Interviewer: What is the target?

Designer: It is a Streptomyces protein containing a response regulator receiver domain, and the sequence may cover just that domain.

Interviewer: The target sequence is: MRCLIVDDCPDFLRAAQCLLTGQGIEVVGMASDSAQALRQAEQLKPDVALVDIDLGGECGLELVGRMRLETGPPPPLVILVSVHAEEEYTGMIEESAAAGFLAKTALSGNAIRALLAEANEDHRESSIIWPPER

The starting minibinder, with 71 residues, is: SSEELFVEAIRYYIEIPELARRDPELNRAFREDMGRFDLENLTGEEVVEMLEILKRMLKKYEERERKRKKQ

The two are predicted to dock like this:
Amino acid sequence: MRCLIVDDCPDFLRAAQCLLTGQGIEVVGMASDSAQALRQAEQLKPDVALVDIDLGGECGLELVGRMRLETGPPPPLVILVSVHAEEEYTGMIEESAAAGFLAKTALSGNAIRALLAEANEDHRESSIIWPPER
Amino acid sequence: SSEELFVEAIRYYIEIPELARRDPELNRAFREDMGRFDLENLTGEEVVEMLEILKRMLKKYEERERKRKKQ
């Protein structure tokens, strides 16, 4: 799994890279704003992008839509991340094109894999339980 | 386990800079204390040491915040 990390905080980029690499996720790029993220998504063709909702004056929710339209095909699946809880965003995440959301303190390779598995279930147009991996 | 301690330490490492946006003393402490750790090459002993430093740093911050709320 090839991952792009998008966040304006250098400490988060470094820590997330170390964490995810140690959990079997290849971090192919790190971007600190929307322009870098769009260029790297196009050039590196990651499977997933972790996008911070607060990009230092830019909005990660808007970047999700731009990635879907301006990169690929296929564009990366986007997981939104934040220091705030999902409940603080009051349905905005569900209205976005994002595949899911993770609080930064809950970030892990397993959490990413779980959200991507759920996205594949939604591709089948229903809440049909996908066969377990066992 | 050592993997569990590393994950715990990284979570503090992610959380503290966010708090430090509004606390210059916390930001300085984080920069001074974390600069000697190479996150890509931590030994098990360094993970324990880093985690203890991060916990102490947060505890000190929380004590200052309690006092500020009193004012």

Where is the site?

Designer: It spans the target's helical residues Asp11, Phe12, Arg14, Ala15, Cys18, Leu19 and Gln23, and its loop residues Cys9, Val83 and Lys104 through Leu107. All structures and outcomes here come from computation, not measurement. Each step edits the template, meaning the best binder so far, and is compared with it.

Interviewer: What do Ile14Phe and Glu18Gly do in the binder's first helix?

Designer: They are expected to reduce affinity sharply. Ile14 sits against target Phe12, Ala15 and Lys104, and Glu18 against target Val83, but the variant cannot be placed reliably. The ring may crowd the site, or glycine may loosen the helix.

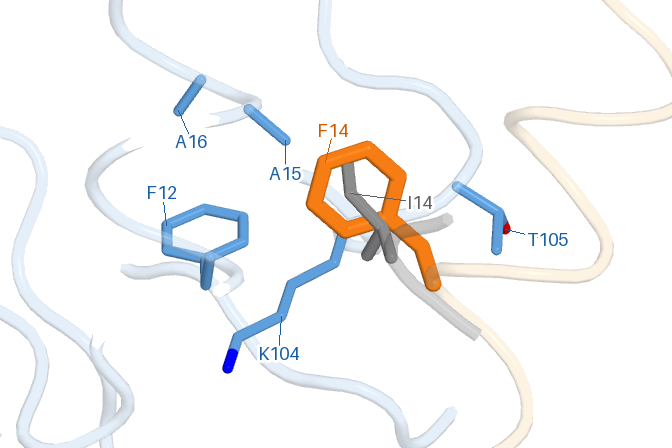
Ile14Phe is overlaid on the template's pose near target Phe12, Ala15 and Lys104, with the old side chain gray, the new orange and the target blue. Only one of the repeated predictions is pictured each time, with dashes for its possible hydrogen bonds; the discussion ignores those that don't recur across predictions.

Interviewer: And Arg11His, in the same helix?

Designer: That is expected to enhance affinity greatly, and it becomes the template. Arginine rests on target Thr105 and hydrogen-bonds to its backbone. Histidine keeps both contacts, adds a backbone hydrogen bond to target Leu107 and packs against Ala106. Its compact polar ring probably fits this loop better.

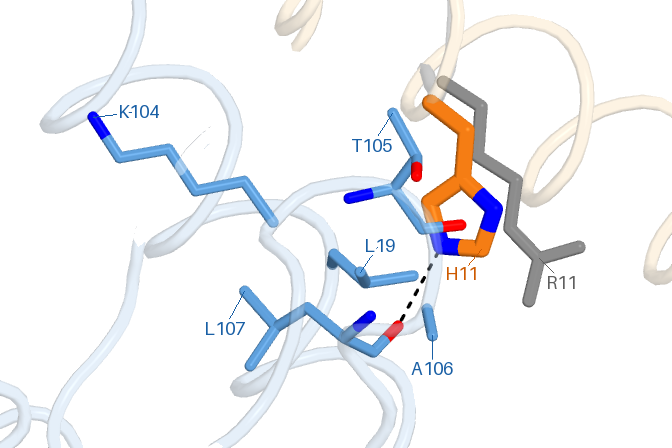
Arg11His is shown with target Thr105, Ala106 and Leu107.

Interviewer: What about Ile10Glu with Glu18Asp?

Designer: The pair is expected to hurt badly, and no dependable pose emerges. Glutamate puts a charge where Ile10 meets the nonpolar target Ala15 and Leu19, while the shorter aspartate might not reach target Val83. Either could matter.

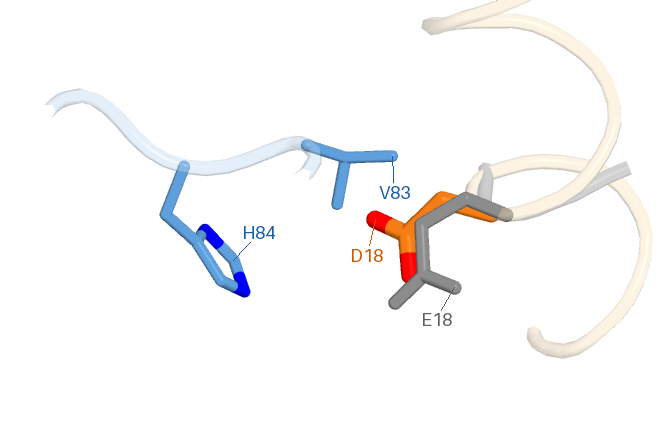
Glu18Asp is overlaid on the template's pose by target Val83 and His84.

Interviewer: Does Glu46Gln, in the third helix, matter?

Designer: Predicted affinity is essentially unchanged, so the template stays. Neither side chain makes lasting contact with the target, which probably explains why losing the charge matters little.

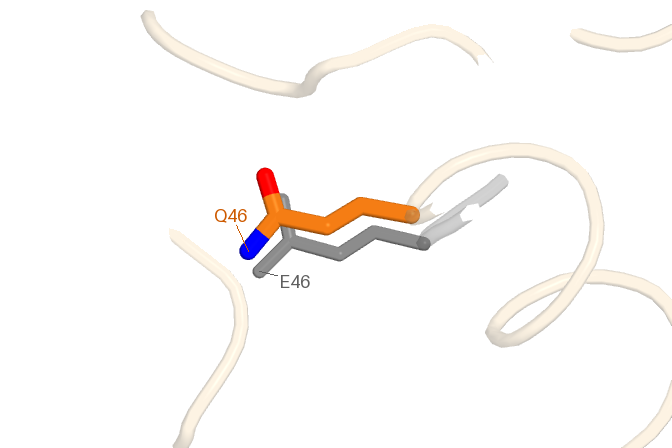
Glu46Gln is shown with no target residue close enough to draw.

Interviewer: How do Ile14Phe, Glu18Arg and Leu39Met fare together?

Designer: A large loss of affinity is expected, with the pose uncertain. Besides reversing a charge near target Val83, they alter the loop leucine lying on target Arg14 and Ala15. The binder's Phe14 is again a suspect, but is not isolated.

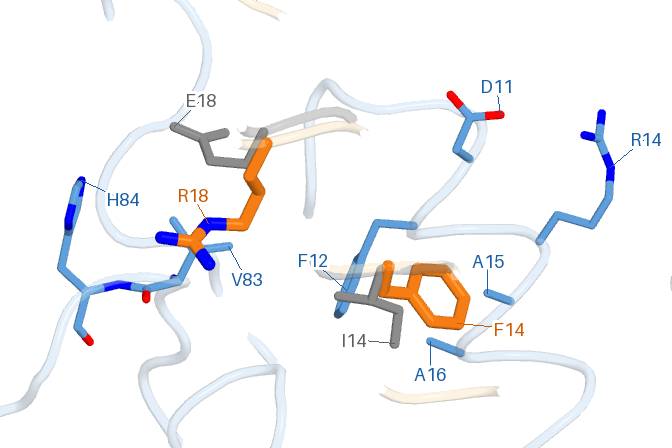
Ile14Phe and Glu18Arg are overlaid on the template's pose near target Phe12, Ala15 and Val83.

Interviewer: Suppose the edits are Tyr13Phe and Ile14Tyr?

Designer: They are expected to hurt severely, leaving no trustworthy placement. The binder's Tyr13, which lies against target Asp11 and Ala15, loses its hydroxyl, while its neighbor gains a bulky ring. Crowding near target Phe12 is one plausible cause.

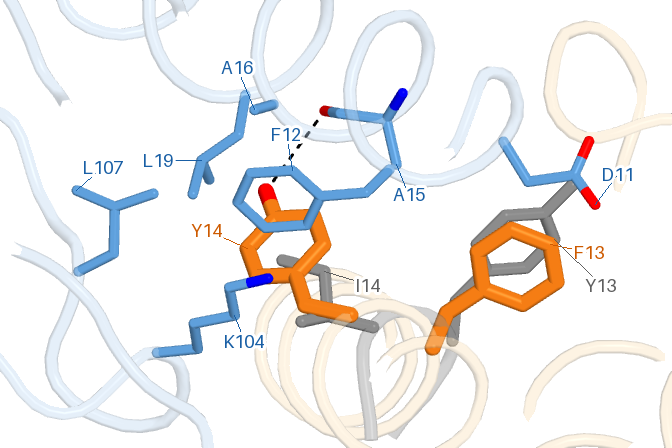
Tyr13Phe and Ile14Tyr are shown with target Asp11, Phe12, Ala15 and Lys104.

Interviewer: What happens with Ile10Val and Leu39Met?

Designer: Affinity is expected to fall. The binder's Val10 still meets target Ala15 and Leu19, and its Met39 still meets target Arg14 and Ala15, so the contacts leave this unexplained. Smaller valine or more flexible methionine may fit less snugly.

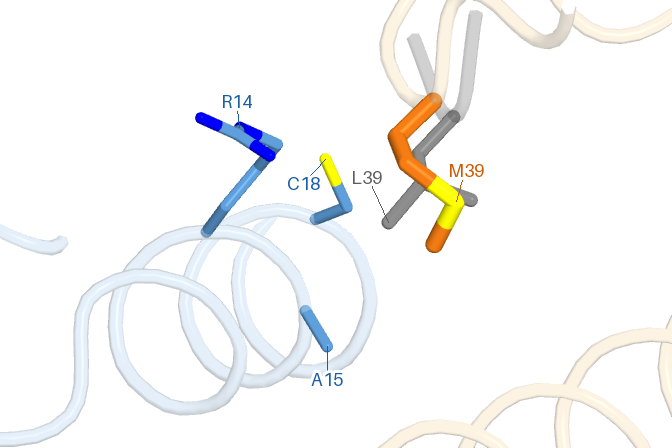
Leu39Met is shown with target Arg14, Ala15 and Cys18.

Interviewer: And Arg31Ala alone, in the second helix?

Designer: It is expected to reduce affinity. Arginine forms a salt bridge with target Asp11, which alanine cannot do. The binder's Tyr13 gains a hydrogen bond to that aspartate and its Phe30 packs against it, but apparently neither makes up for the lost charge pair.

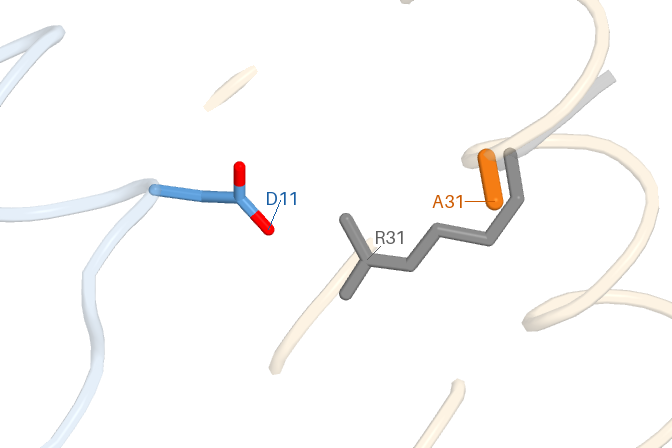
Arg31Ala is shown with target Asp11.

Interviewer: How about Ile14Lys with Glu15Asp?

Designer: These are expected to hurt greatly, and the binder has no convincing pose. Lysine brings a charge toward target Phe12 and Lys104, plausibly a poor match for both. Aspartate shortens the side chain resting on target Thr105.

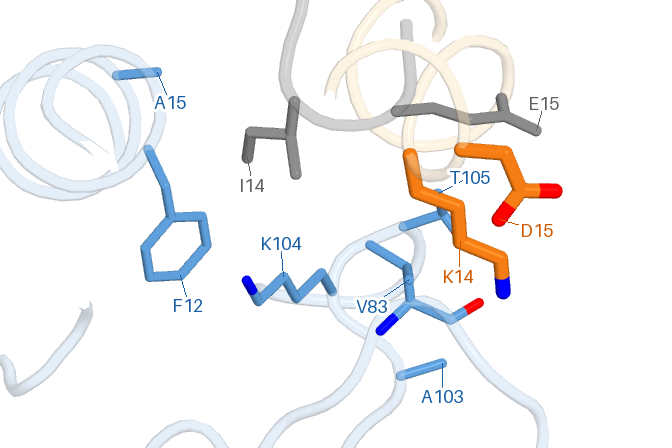
Ile14Lys and Glu15Asp are overlaid on the template's pose near target Phe12, Lys104 and Thr105.

Interviewer: What follows from Glu18Met and Arg31Asn?

Designer: A steep drop in affinity is expected. Methionine keeps the contact with target Val83, but asparagine gives up the bridge to target Asp11. That echoes the alanine result, though either edit could explain the larger loss here.

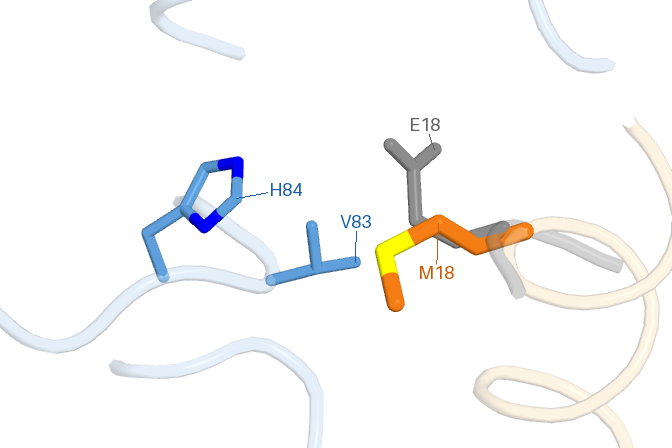
Glu18Met is shown with target Val83 and His84.

Interviewer: Take Glu15Lys, Phe30Tyr and Glu40Ile.

Designer: Together they are expected to hurt a lot. In the template, Glu15 lies on target Thr105, Phe30 grazes target Asp11, and Glu40 skims target Gln17 and Cys18. The variant's pose is too uncertain to reveal a cause.

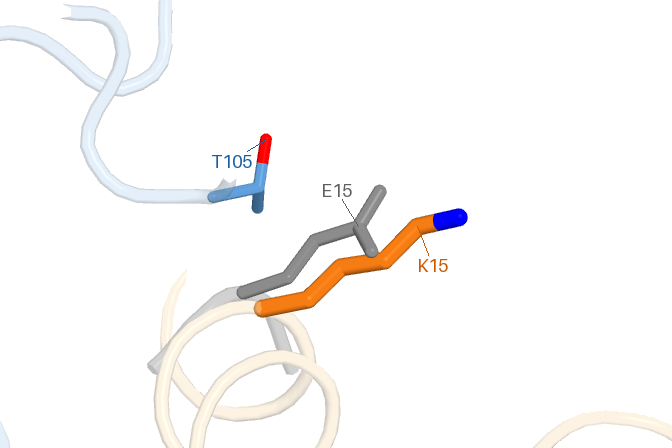
Glu15Lys is shown with target Thr105.

Interviewer: And Glu3Leu, Tyr13Phe and Glu15Asn?

Designer: Much weaker binding is expected, again without a reliable pose. Glu3 only brushes target Gln23. Losing the hydroxyl near target Asp11 or shortening the side chain on target Thr105 seems likelier to matter, but neither is separated out.

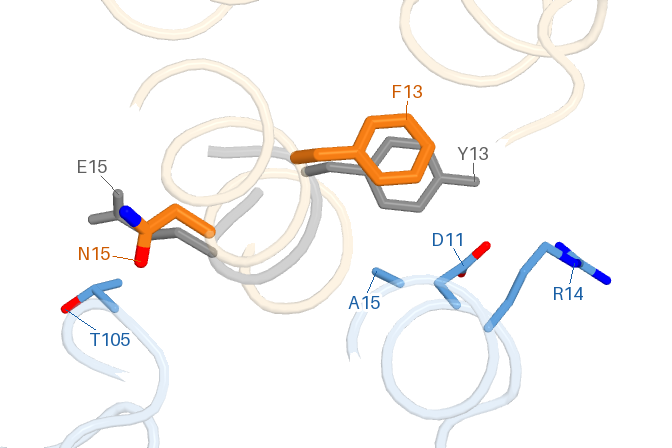
Tyr13Phe and Glu15Asn are overlaid on the template's pose near target Asp11 and Thr105.

Interviewer: What does Glu15Asp do by itself?

Designer: It is expected to reduce affinity. Aspartate still touches target Thr105, so the cause may be subtler: shorter reach, or its lower helix propensity. The loss is milder than with Ile14Lys alongside, suggesting that lysine adds its own cost.

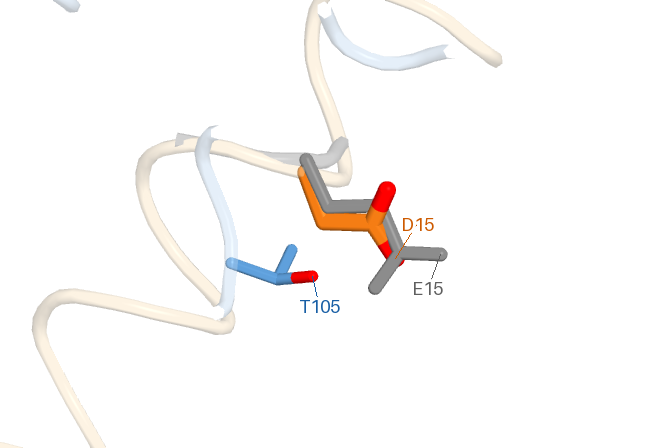
Glu15Asp is shown with target Thr105.

Interviewer: How do Phe6Tyr, Arg21Lys and Glu40Gly compare?

Designer: They are expected to help, and all three enter the template. Phe6 only grazes target Cys18 and Leu19, whereas Tyr6 settles against Leu19. Lys21 drops the arginine's by now marginal contacts with target Asp8, Cys9 and Asp54, and Gly40 stays peripheral. Better packing is a plausible reason, but no edit earns the credit alone.

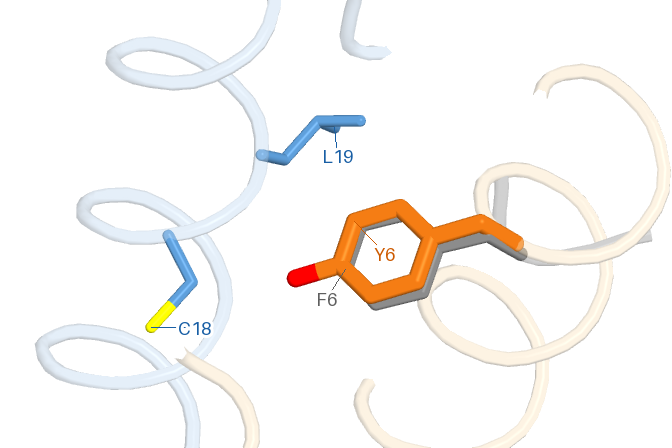
Phe6Tyr is shown with target Cys18 and Leu19.

Interviewer: What about Pro17Arg, in the first helix?

Designer: It is expected to reduce affinity heavily. Arginine keeps proline's contact with target Asp11 and adds a salt bridge. However, the binder's Arg31 loses its own bridge to that aspartate, and its Tyr6 stops packing against target Leu19. The arginines may compete, or replacing rigid proline may shift the helix.

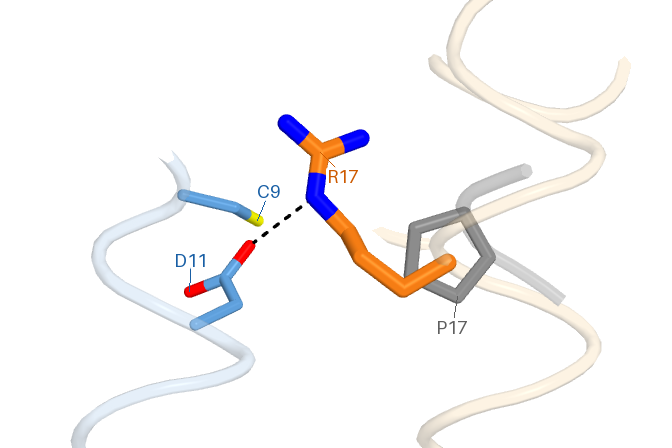
Pro17Arg is shown with target Cys9 and Asp11.

Interviewer: And Val7Ala with Glu15Arg?

Designer: Affinity is expected to improve, so both are carried forward. Alanine trades valine's packing against target Leu19 for light contact with Leu19 and Gln23, while arginine stays on target Thr105. The binder's Tyr13 gains a hydrogen bond to target Asp11, and its Pro17 now meets target Cys9. The helix may seat better, through either edit or both.

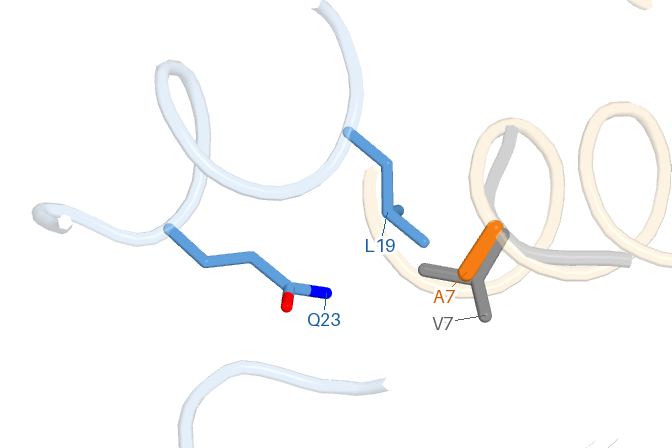
Val7Ala is shown with target Leu19 and Gln23.

Interviewer: What comes of Tyr6Thr and Ile14Lys?

Designer: They are expected to hurt considerably, and no clear pose is found. Threonine removes the ring covering target Leu19, and lysine again puts a charge beside target Phe12. Both could weaken nonpolar packing.

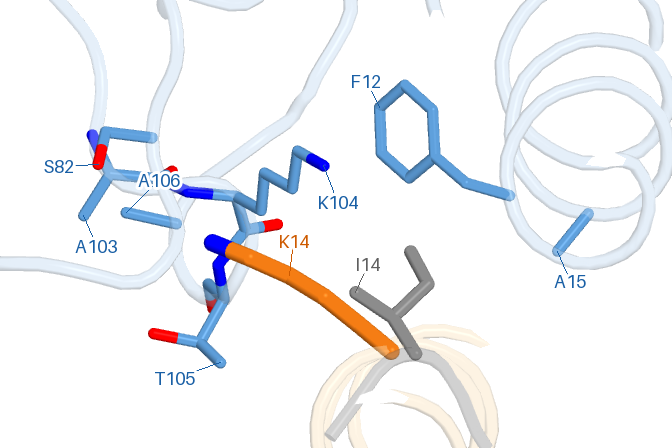
Ile14Lys is overlaid on the template's pose near target Phe12, Ala15 and Lys104.

Interviewer: How about Arg31Glu and the loop edit Asp38Asn?

Designer: These are expected to reduce affinity. Two salt bridges disappear: binder Arg31 to target Asp11, and binder Asp38 to target Arg14. Neither replacement holds a contact, consistent with charge pairing mattering here, though their shares are unknown.

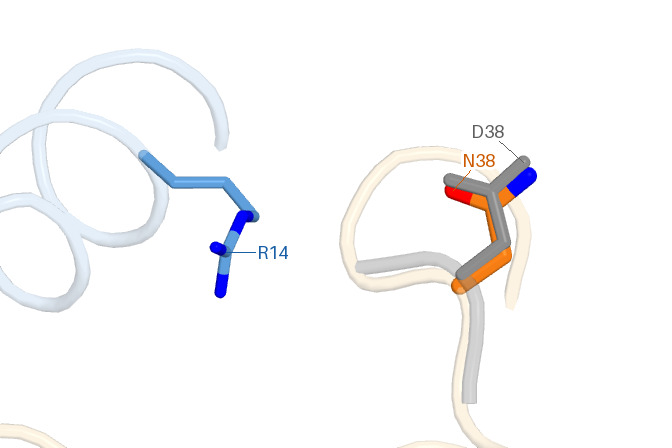
Asp38Asn is shown with target Arg14.

Interviewer: And Leu5Met with Glu32Arg?

Designer: No real change in affinity is expected, and the template stands. These positions, in the first and second helices, make no sustained target contact before or after, so even a charge reversal seems tolerated.

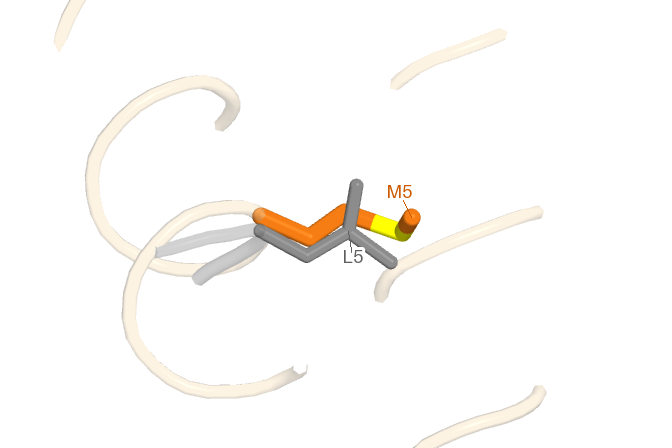
Leu5Met is shown with no target residue close enough to draw.

Interviewer: Which design is best overall?

Designer: The one carrying Phe6Tyr, Val7Ala, Arg11His, Glu15Arg, Arg21Lys and Glu40Gly. It has a confidently modelled interface and is expected to bind much better than the start. Its sequence is: SSEELYAEAIHYYIRIPELAKRDPELNRAFREDMGRFDLGNLTGEEVVEMLEILKRMLKKYEERERKRKKQ

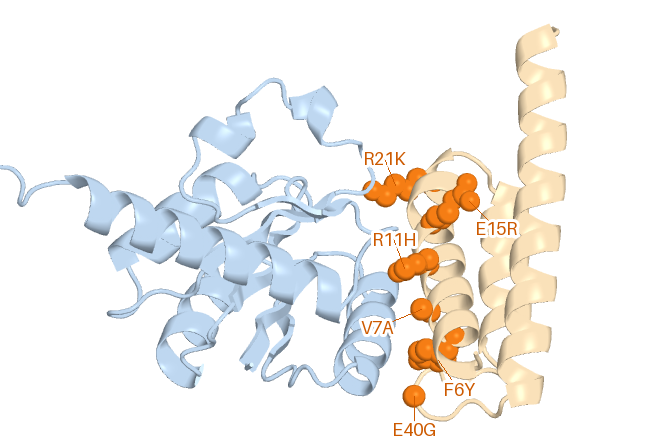
The final complex shows the target pale blue, the binder pale orange and the changed side chains as orange spheres.

Interviewer: What does this target want from a binder?

Designer: The predictions favor a first helix with nonpolar packing and well-placed hydrogen bonds. Binder His11, the clearest single gain, bonds to the backbone of target Thr105 and Leu107. Binder Ile10 and Ile14 cover target Ala15, Leu19 and Phe12, with Tyr6 and Leu39 packing alongside. Binder Arg15 and Glu18 offer long side chains to target Thr105 and Val83.

They also favor keeping binder Arg31, Tyr13 and Pro17 around target Asp11, and binder Asp38 opposite target Arg14.

On the binder, they argue against losing Arg31, arginine at 17 and aspartate at 15. Rings or lysine at 14 and glutamate at 10 also look unfavorable, though those appear only alongside other edits.